Mutating a nanobody against ribosome silencing factor

The surface this nanobody covers on ribosome silencing factor, from an Acholeplasmataceae bacterium, spans strands bearing acidic and hydrophobic side chains, a loop with proline and aromatic residues, and an aromatic-rich helical patch. All structures and binding effects here are computed, not measured.

Target sequence: MELVKKIYQSIEKVNLKAVKGYDLENQSPFYRYVIFGTGQKRQSDALIGYLKEELKGAYQIRGIEGKSSNWLLIDCGDVIVHVFNSEEREFYQFDERFLGVKEIKL

Starting nanobody: QVQLQESGGGLVQAGGSLRLSCAASGRTFSSFSMGWFRQAPGKEREFVAAISGSGRLRYDADSVKGRFAISRDNAKNTVYLQMNSLKPEDTAVYYCAASVLRIFWDDEETYHYWGQGTQVTVSS

The predicted pose of the binder on its target:
């Protein structure tokens, strides 16, 4: 939860819309939490910078996929962060993939 | 819209190595996440490894961690599975798969396109 709180602080700085977080518990062997929100490419790129600073010294960003695109993924280890525009979010039915998954109170 | 063809399978002694290749046809290969799955006789198909479109993120099943390495060459539209320290338990048909999704890469339902498979047989 400390990592989740730090990530959410960075998300607030870039003002993403419709932010959701989910606790996968044991549904994935690779990570436990997913946080995602809707934003523009500039907000996505800025989020990378804020996360690097917020997580510095305590957590490692394992990788980034989709920098400067309509769908950004940031692997923060136990937490995976996604940012996409509303069109991509709807097209891939991203929200629907978490039906029945425990939502985190952010 | 993408066709996948595996190659590089065959018979190898335990402790040996093989490199599987998966050639993809079509545009925008770098936008696809790629995975390797395998199916032994009488068993369900299982996840082996996955790699993101850029190649920056890689995930491996525990059963192959440290022995297998997934990689990709986006200029050649090809994904690879380097298999080292092979064991008889690695005997299976290996499948290459592709997805536009960037989540749940160990779930075979995530993948939209599948190759026909290549047989790997590891003798003791």
């Amino acid at each position: 939860m400390e990592l989740v709180k730090k990530i959410y602080q960075s998300i607030e700085k870039v003002n993403l819309k419709a932010v959701k977080g989910y606790d996968l518990e044991n549904q994935s062997p690779f990570y436990r939490y997913v946080i995602f929100g809707t934003g523009q490419k500039r907000q996505s790129d800025a989020l990378i910078g804020y996360l690097k600073e917020e997580l510095k010294g305590a957590y490692q960003i394992r990788g980034i996929e989709g920098k400067s695109s309509n769908w950004l993924l940031i692997d923060c280890g136990d937490v995976i962060v996604h940012v996409f525009n509303s069109e991509e979010r709807e097209f891939y039915q991203f929200d629907e993939r978490f039906l029945g998954v425990k939502e985190i109170k952010l | 819209q993408v066709q996948l063809q595996e190659s590089g399978g065959g018979l190898v002694q335990a402790g040996g190595s093989l490199r599987l290749s998966c050639a993809a046809s079509g545009r925008t290969f770098s936008s696809f996440s790629m995975g390797w799955f395998r199916q032994a006789p009488g068993k369900e198909r299982e996840f082996v490894a996955a790699i993101s479109g850029s190649g920056r993120l890689r995930y491996d099943a525990d059963s192959v961690k440290g022995r297998f390495a997934i990689s990709r060459d986006n200029a050649k539209n090809t994904v690879y599975l380097q298999m080292n320290s092979l064991k008889p338990e690695d005997t299976a048909v290996y499948y290459c798969a592709a997805s536009v999704l960037r989540i749940f890469w160990d779930d075979e339902e995530t993948y939209h396109y599948w190759g026909q498979g290549t047989q790997v047989t590891v003798s003791s």

Residues are numbered sequentially along each chain, not by an antibody scheme. Mutations are always in the binder, and each mutant is made from and compared with the baseline, the best design so far.

1. Problem: Could I103P give the binder a tighter predicted hold on the target? Solution: No, a far looser one is predicted. In CDR3, I103 rests against target V34, F94 and F98, whereas the mutant finds no reliable pose. Proline restricts the backbone and removes its amide hydrogen, which may distort the loop.

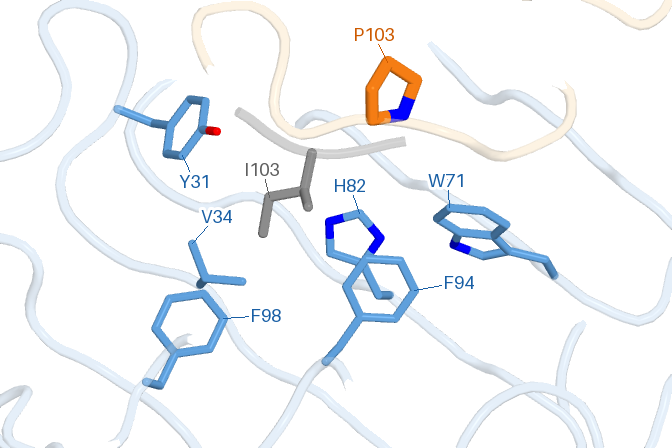
I103P near target V34, F94 and F98, with the old side chain gray, the new one orange and target residues blue. These views use one predicted model apiece and draw its polar contacts as dashes; the description keeps to bonds found in a majority of the models.

2. Problem: State whether F104K is favourable or unfavourable for predicted binding. Solution: Unfavourable. The CDR3 ring lies against target L24 and F98. Lysine trades that packing for backbone-mediated hydrogen bonds with target Y31 and R97, and binder I103 and D106 also lose contacts. The polar bonds apparently cannot replace the ring.

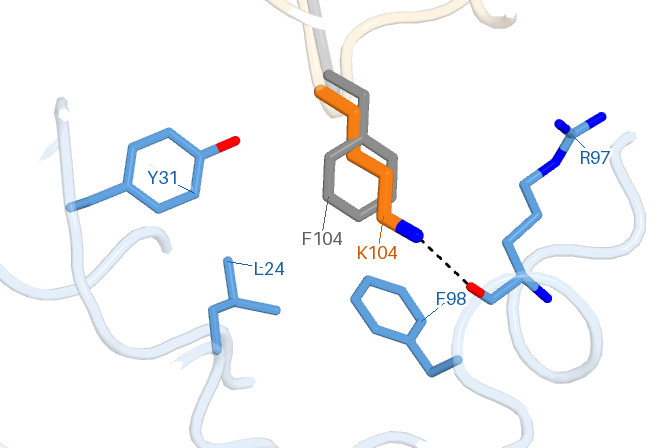
F104K with target L24, Y31, R97 and F98.

3. Problem: Identify the impact of G53A+L57Y+L101D on modelled binding strength. Solution: It decreases sharply. In the baseline's CDR2, G53 grazes target E65 and L57 covers target G63, L73 and D75, while L101 in CDR3 meets target Y92 and R97. The mutant cannot be placed with confidence, and no single mutation can be blamed.

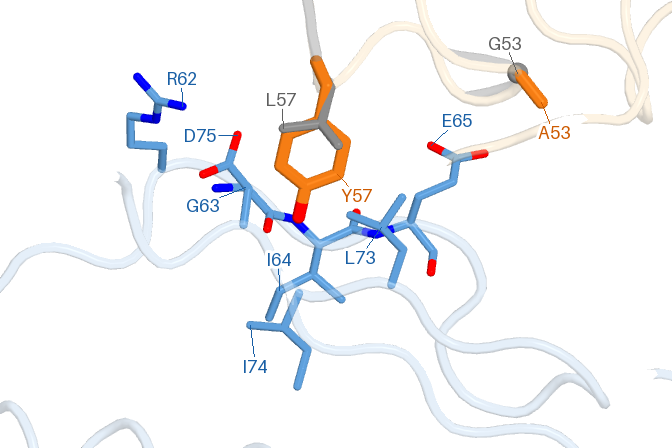
L57Y and G53A, laid onto the earlier design's pose, near target G63, E65, L73 and D75.

4. Problem: Determine whether F32Y+R102G+H112N retains, exceeds or falls short of the baseline's predicted binding. Solution: It falls far short, with no dependable pose. Binder F32 (CDR1) and H112 (CDR3) make no lasting contact, but R102 (CDR3) lies along target E65 and W71 and hydrogen-bonds to the W71 backbone. Losing that side chain is the likeliest cause, though it is not tested alone.

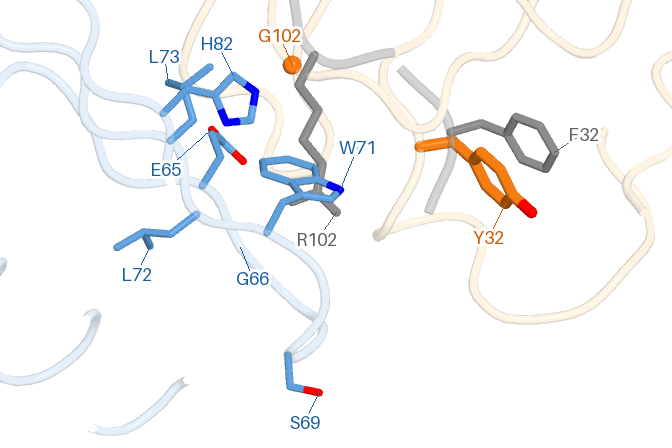
R102G and F32Y with target E65, W71 and L73.

5. Problem: Is predicted binding preserved in the D106W mutant? Solution: Preserved and improved. In CDR3, aspartate touches target P29 and F30, while tryptophan extends to S28 and Y31 as well. Broader coverage of this target loop seems to outweigh a lost contact between binder I103 and target V34. D106W enters the baseline.

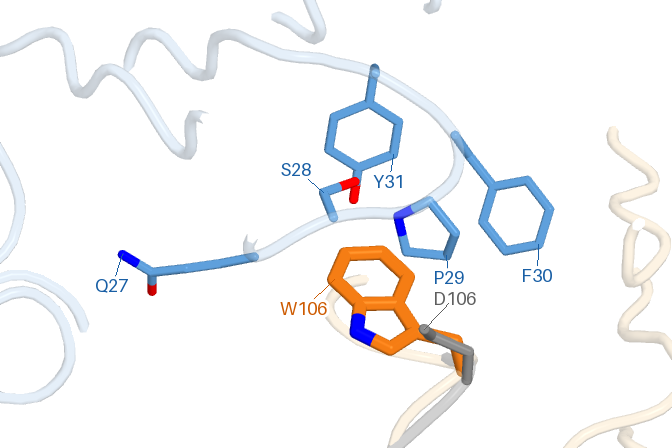
D106W beside the target loop from Q27 to Y31.

6. Problem: Can you tell whether R102M damages the interface? Solution: Yes, binding is predicted to suffer badly. Methionine still touches target W71 but gives up the hydrogen bond to its backbone and the contact with target E65. New contacts through binder L101 and F104 do not compensate. The site probably prefers a positively charged hydrogen-bond donor beside the glutamate.

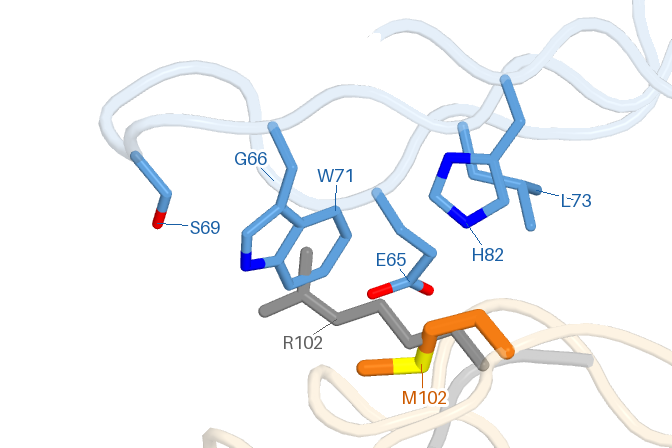
R102M with target E65, S69 and W71.

7. Problem: Could W106L tighten the binder's modelled hold? Solution: No, it loosens greatly. Tryptophan spans target S28 to Y31, and with leucine no convincing pose emerges. Since even the original aspartate allows a pose, hydrophobicity alone seems insufficient, and the broad, flat ring may be what counts.

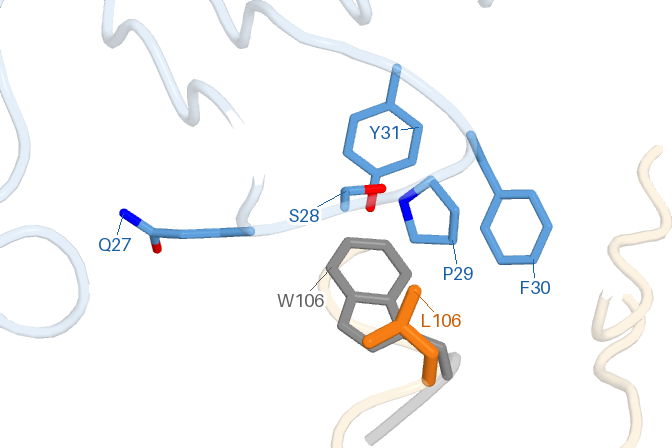
W106L with target S28, P29, F30 and Y31.

8. Problem: State whether Y59K is favourable or unfavourable for computed binding. Solution: Strongly unfavourable. This CDR2 tyrosine leans on target F30 and hydrogen-bonds to target D75. Lysine still reaches F30 and forms a salt bridge with D75, but brings its positive charge near target R62. Repulsion and the missing ring plausibly cost more than the salt bridge returns.

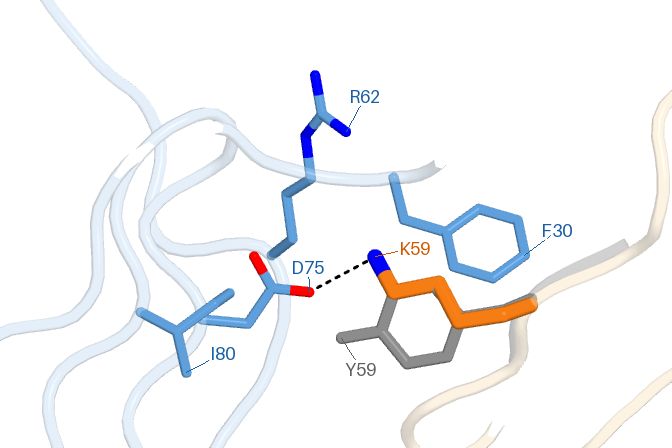
Y59K with target F30, R62 and D75.

9. Problem: Identify the impact of S52V+G53Y+R102K on predicted binding strength. Solution: It decreases. In CDR2, S52 and the G53 backbone both hydrogen-bond to target E65, and the mutant loses both bonds. Binder K102 keeps the bond to the target W71 backbone, although its packing shifts from target E65 to L73. A poorer grip on E65 may be responsible, but this mutant cannot separate the three mutations.

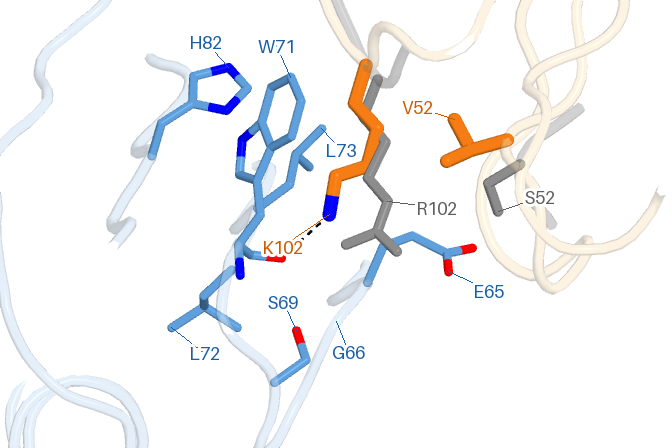
R102K and S52V with target E65, W71 and L73.

10. Problem: Determine whether F104I retains, exceeds or falls short of the baseline's modelled binding. Solution: It falls short. Isoleucine keeps the contact with target F98 and adds a backbone hydrogen bond to target Y31, while target L73 switches from binder L57 to W105. These contacts do not readily explain the drop, though alongside F104K it suggests a preference for an aromatic ring.

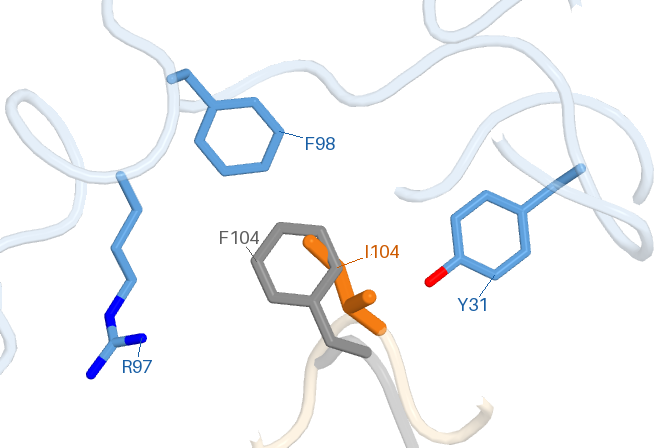
F104I with target Y31, R97 and F98.

11. Problem: Is predicted binding preserved in the G53A+R102G+E108P mutant? Solution: No, it is greatly reduced. Binder A53 lacks the backbone bond to target E65, and G102 abandons target E65 and W71, only brushing other residues. CDR3 position 108 makes no stable contact before or after. The lost contacts are plausible causes, but an effect of proline on loop shape cannot be excluded.

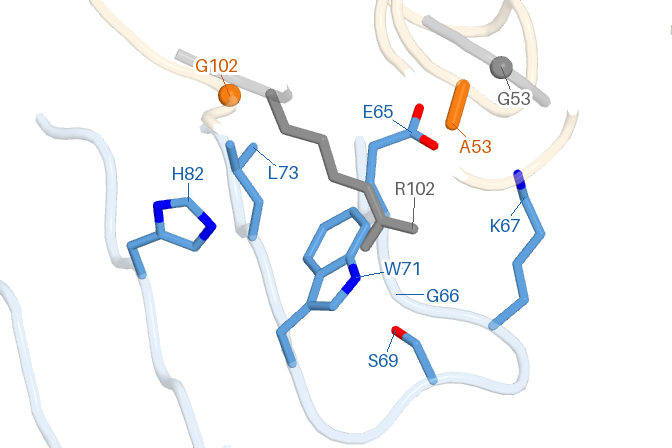
R102G and G53A with target E65, W71, L73 and H82.

12. Problem: Can you tell whether I103L damages the interface? Solution: No, binding is expected to hold at about the same level. Leucine keeps target F94 and F98 and exchanges target F36 for W71, so the site seems to tolerate a change of shape. The baseline keeps I103.

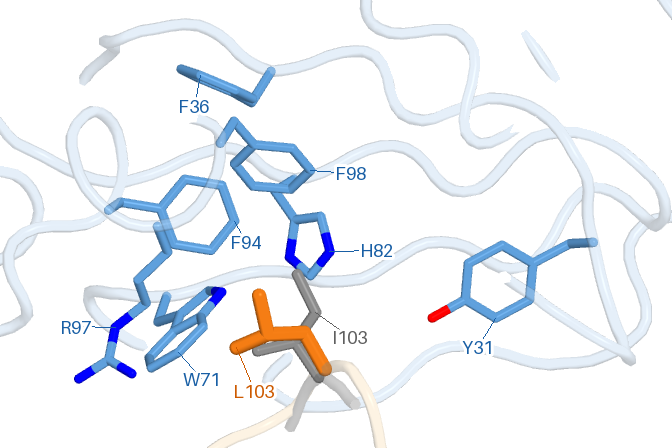
I103L with target F36, W71, F94 and F98.

13. Problem: Could R102K give the binder a tighter predicted hold? Solution: Yes, a tighter one is predicted. Like arginine, lysine lies against target E65 and W71 and bonds to the W71 backbone, so the contacts leave the gain unexplained. The result suggests that mutant 9 suffers from its CDR2 mutations, alone or combined with lysine. R102K joins D106W in the baseline.

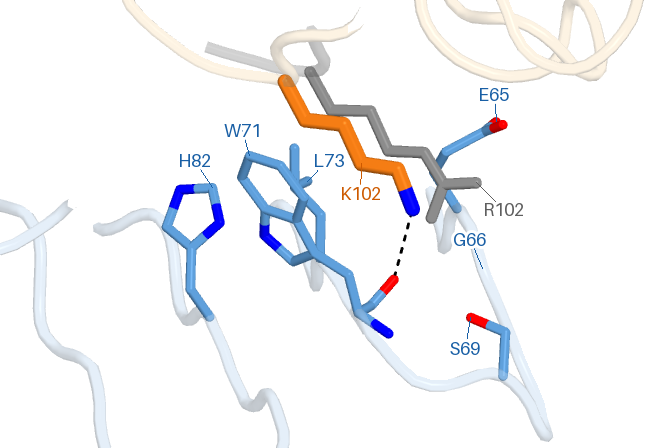
R102K with target E65, S69 and W71.

14. Problem: State whether S52N is favourable or unfavourable for modelled binding. Solution: Highly unfavourable. Asparagine still hydrogen-bonds to target E65 but no longer nestles against it. Binder L57 also loses target L73, and binder Y59 loses target Y31. The longer side chain may nudge CDR2 out of place.

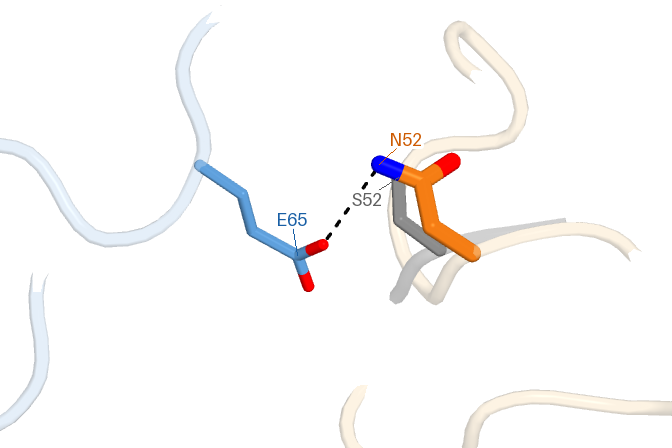
S52N beside target E65.

15. Problem: Identify the impact of S52T+I103D+F104W on computed binding strength. Solution: It increases. T52 keeps both the hydrogen bond and the packing with target E65. D103 retains target F94 and adds hydrogen bonds to target Y31 and H82, polar partners within this aromatic region. W104 keeps target L24 and F98 and also reaches R97 and V101. Elsewhere, binder L57 and R58 gain contacts with target R62. No mutation can be credited alone, and all three enter the baseline.

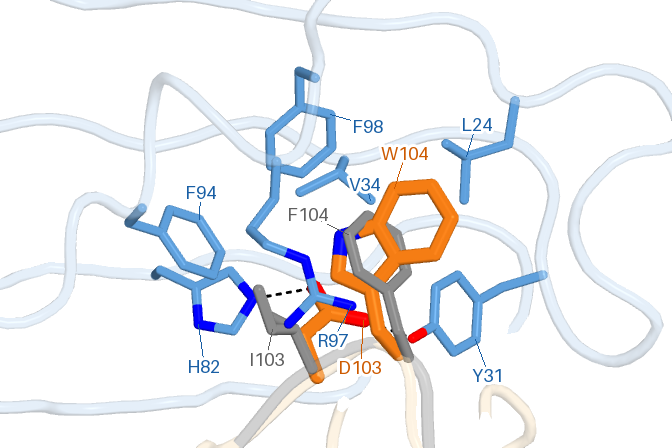
I103D and F104W with target L24, Y31, H82, F94, R97, F98 and V101.

16. Problem: Determine whether L57Y retains, exceeds or falls short of the baseline's predicted binding. Solution: It falls far short. Leucine sits on target R62, G63 and D75, and the tyrosine mutant has no trustworthy pose. The larger ring may not fit against these strands, which could also contribute in mutant 3. L57 stays.

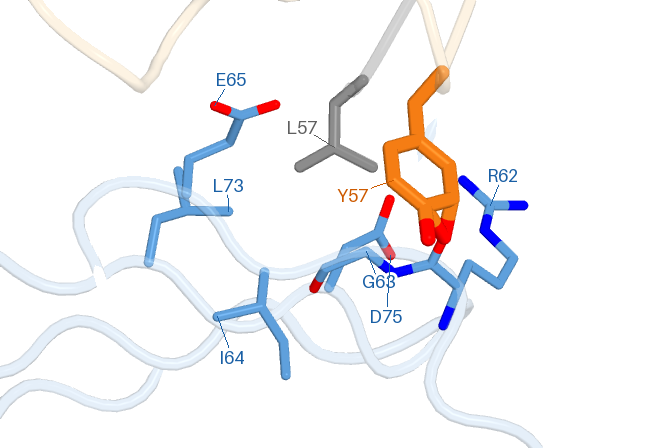
L57Y with target R62, G63 and D75.

The best design is S52T+R102K+I103D+F104W+D106W. It is predicted to bind far better than the starting nanobody, and its interface is modelled with confidence.

Final sequence: QVQLQESGGGLVQAGGSLRLSCAASGRTFSSFSMGWFRQAPGKEREFVAAITGSGRLRYDADSVKGRFAISRDNAKNTVYLQMNSLKPEDTAVYYCAASVLKDWWWDEETYHYWGQGTQVTVSS

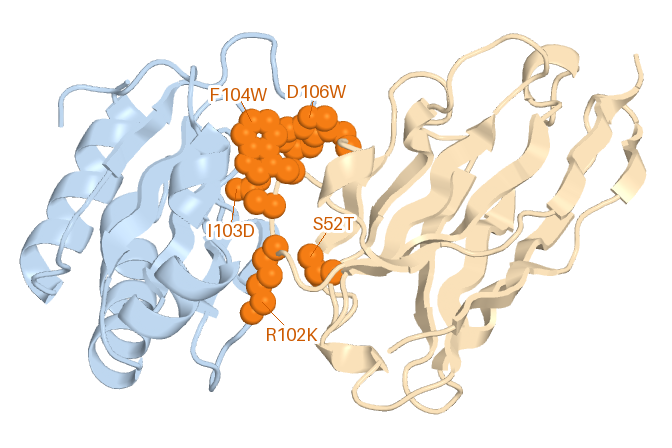
The final complex, with the target pale blue, the binder pale orange and the side chains that differ from the start as orange spheres.

The predictions favour an interface carried by CDR3 and CDR2. In CDR3, they favour a positive hydrogen-bond donor at 102, lysine over arginine, beside target E65 and W71, and tryptophan at 106 across the target loop from Q27 to Y31. Binder position 104 does best with an aromatic ring against target L24 and F98. Position 103 accepts isoleucine or leucine, or an aspartate that bonds to target Y31 and H82. Binder T52, D103 and W104 are supported only as a set.

In CDR2, the predictions favour a small hydroxyl side chain at 52, which joins G53 and S54 in hydrogen-bonding to target E65. They also favour leucine at 57 against the target strands, and tyrosine at 59 between target F30 and D75.

They argue against proline at 103, lysine or isoleucine at 104, leucine at 106, asparagine at 52, tyrosine at 57, lysine at 59, and removing the charged side chain at 102. A new hydrogen bond or salt bridge is no guarantee of better predicted binding when it comes at the expense of a well-placed ring.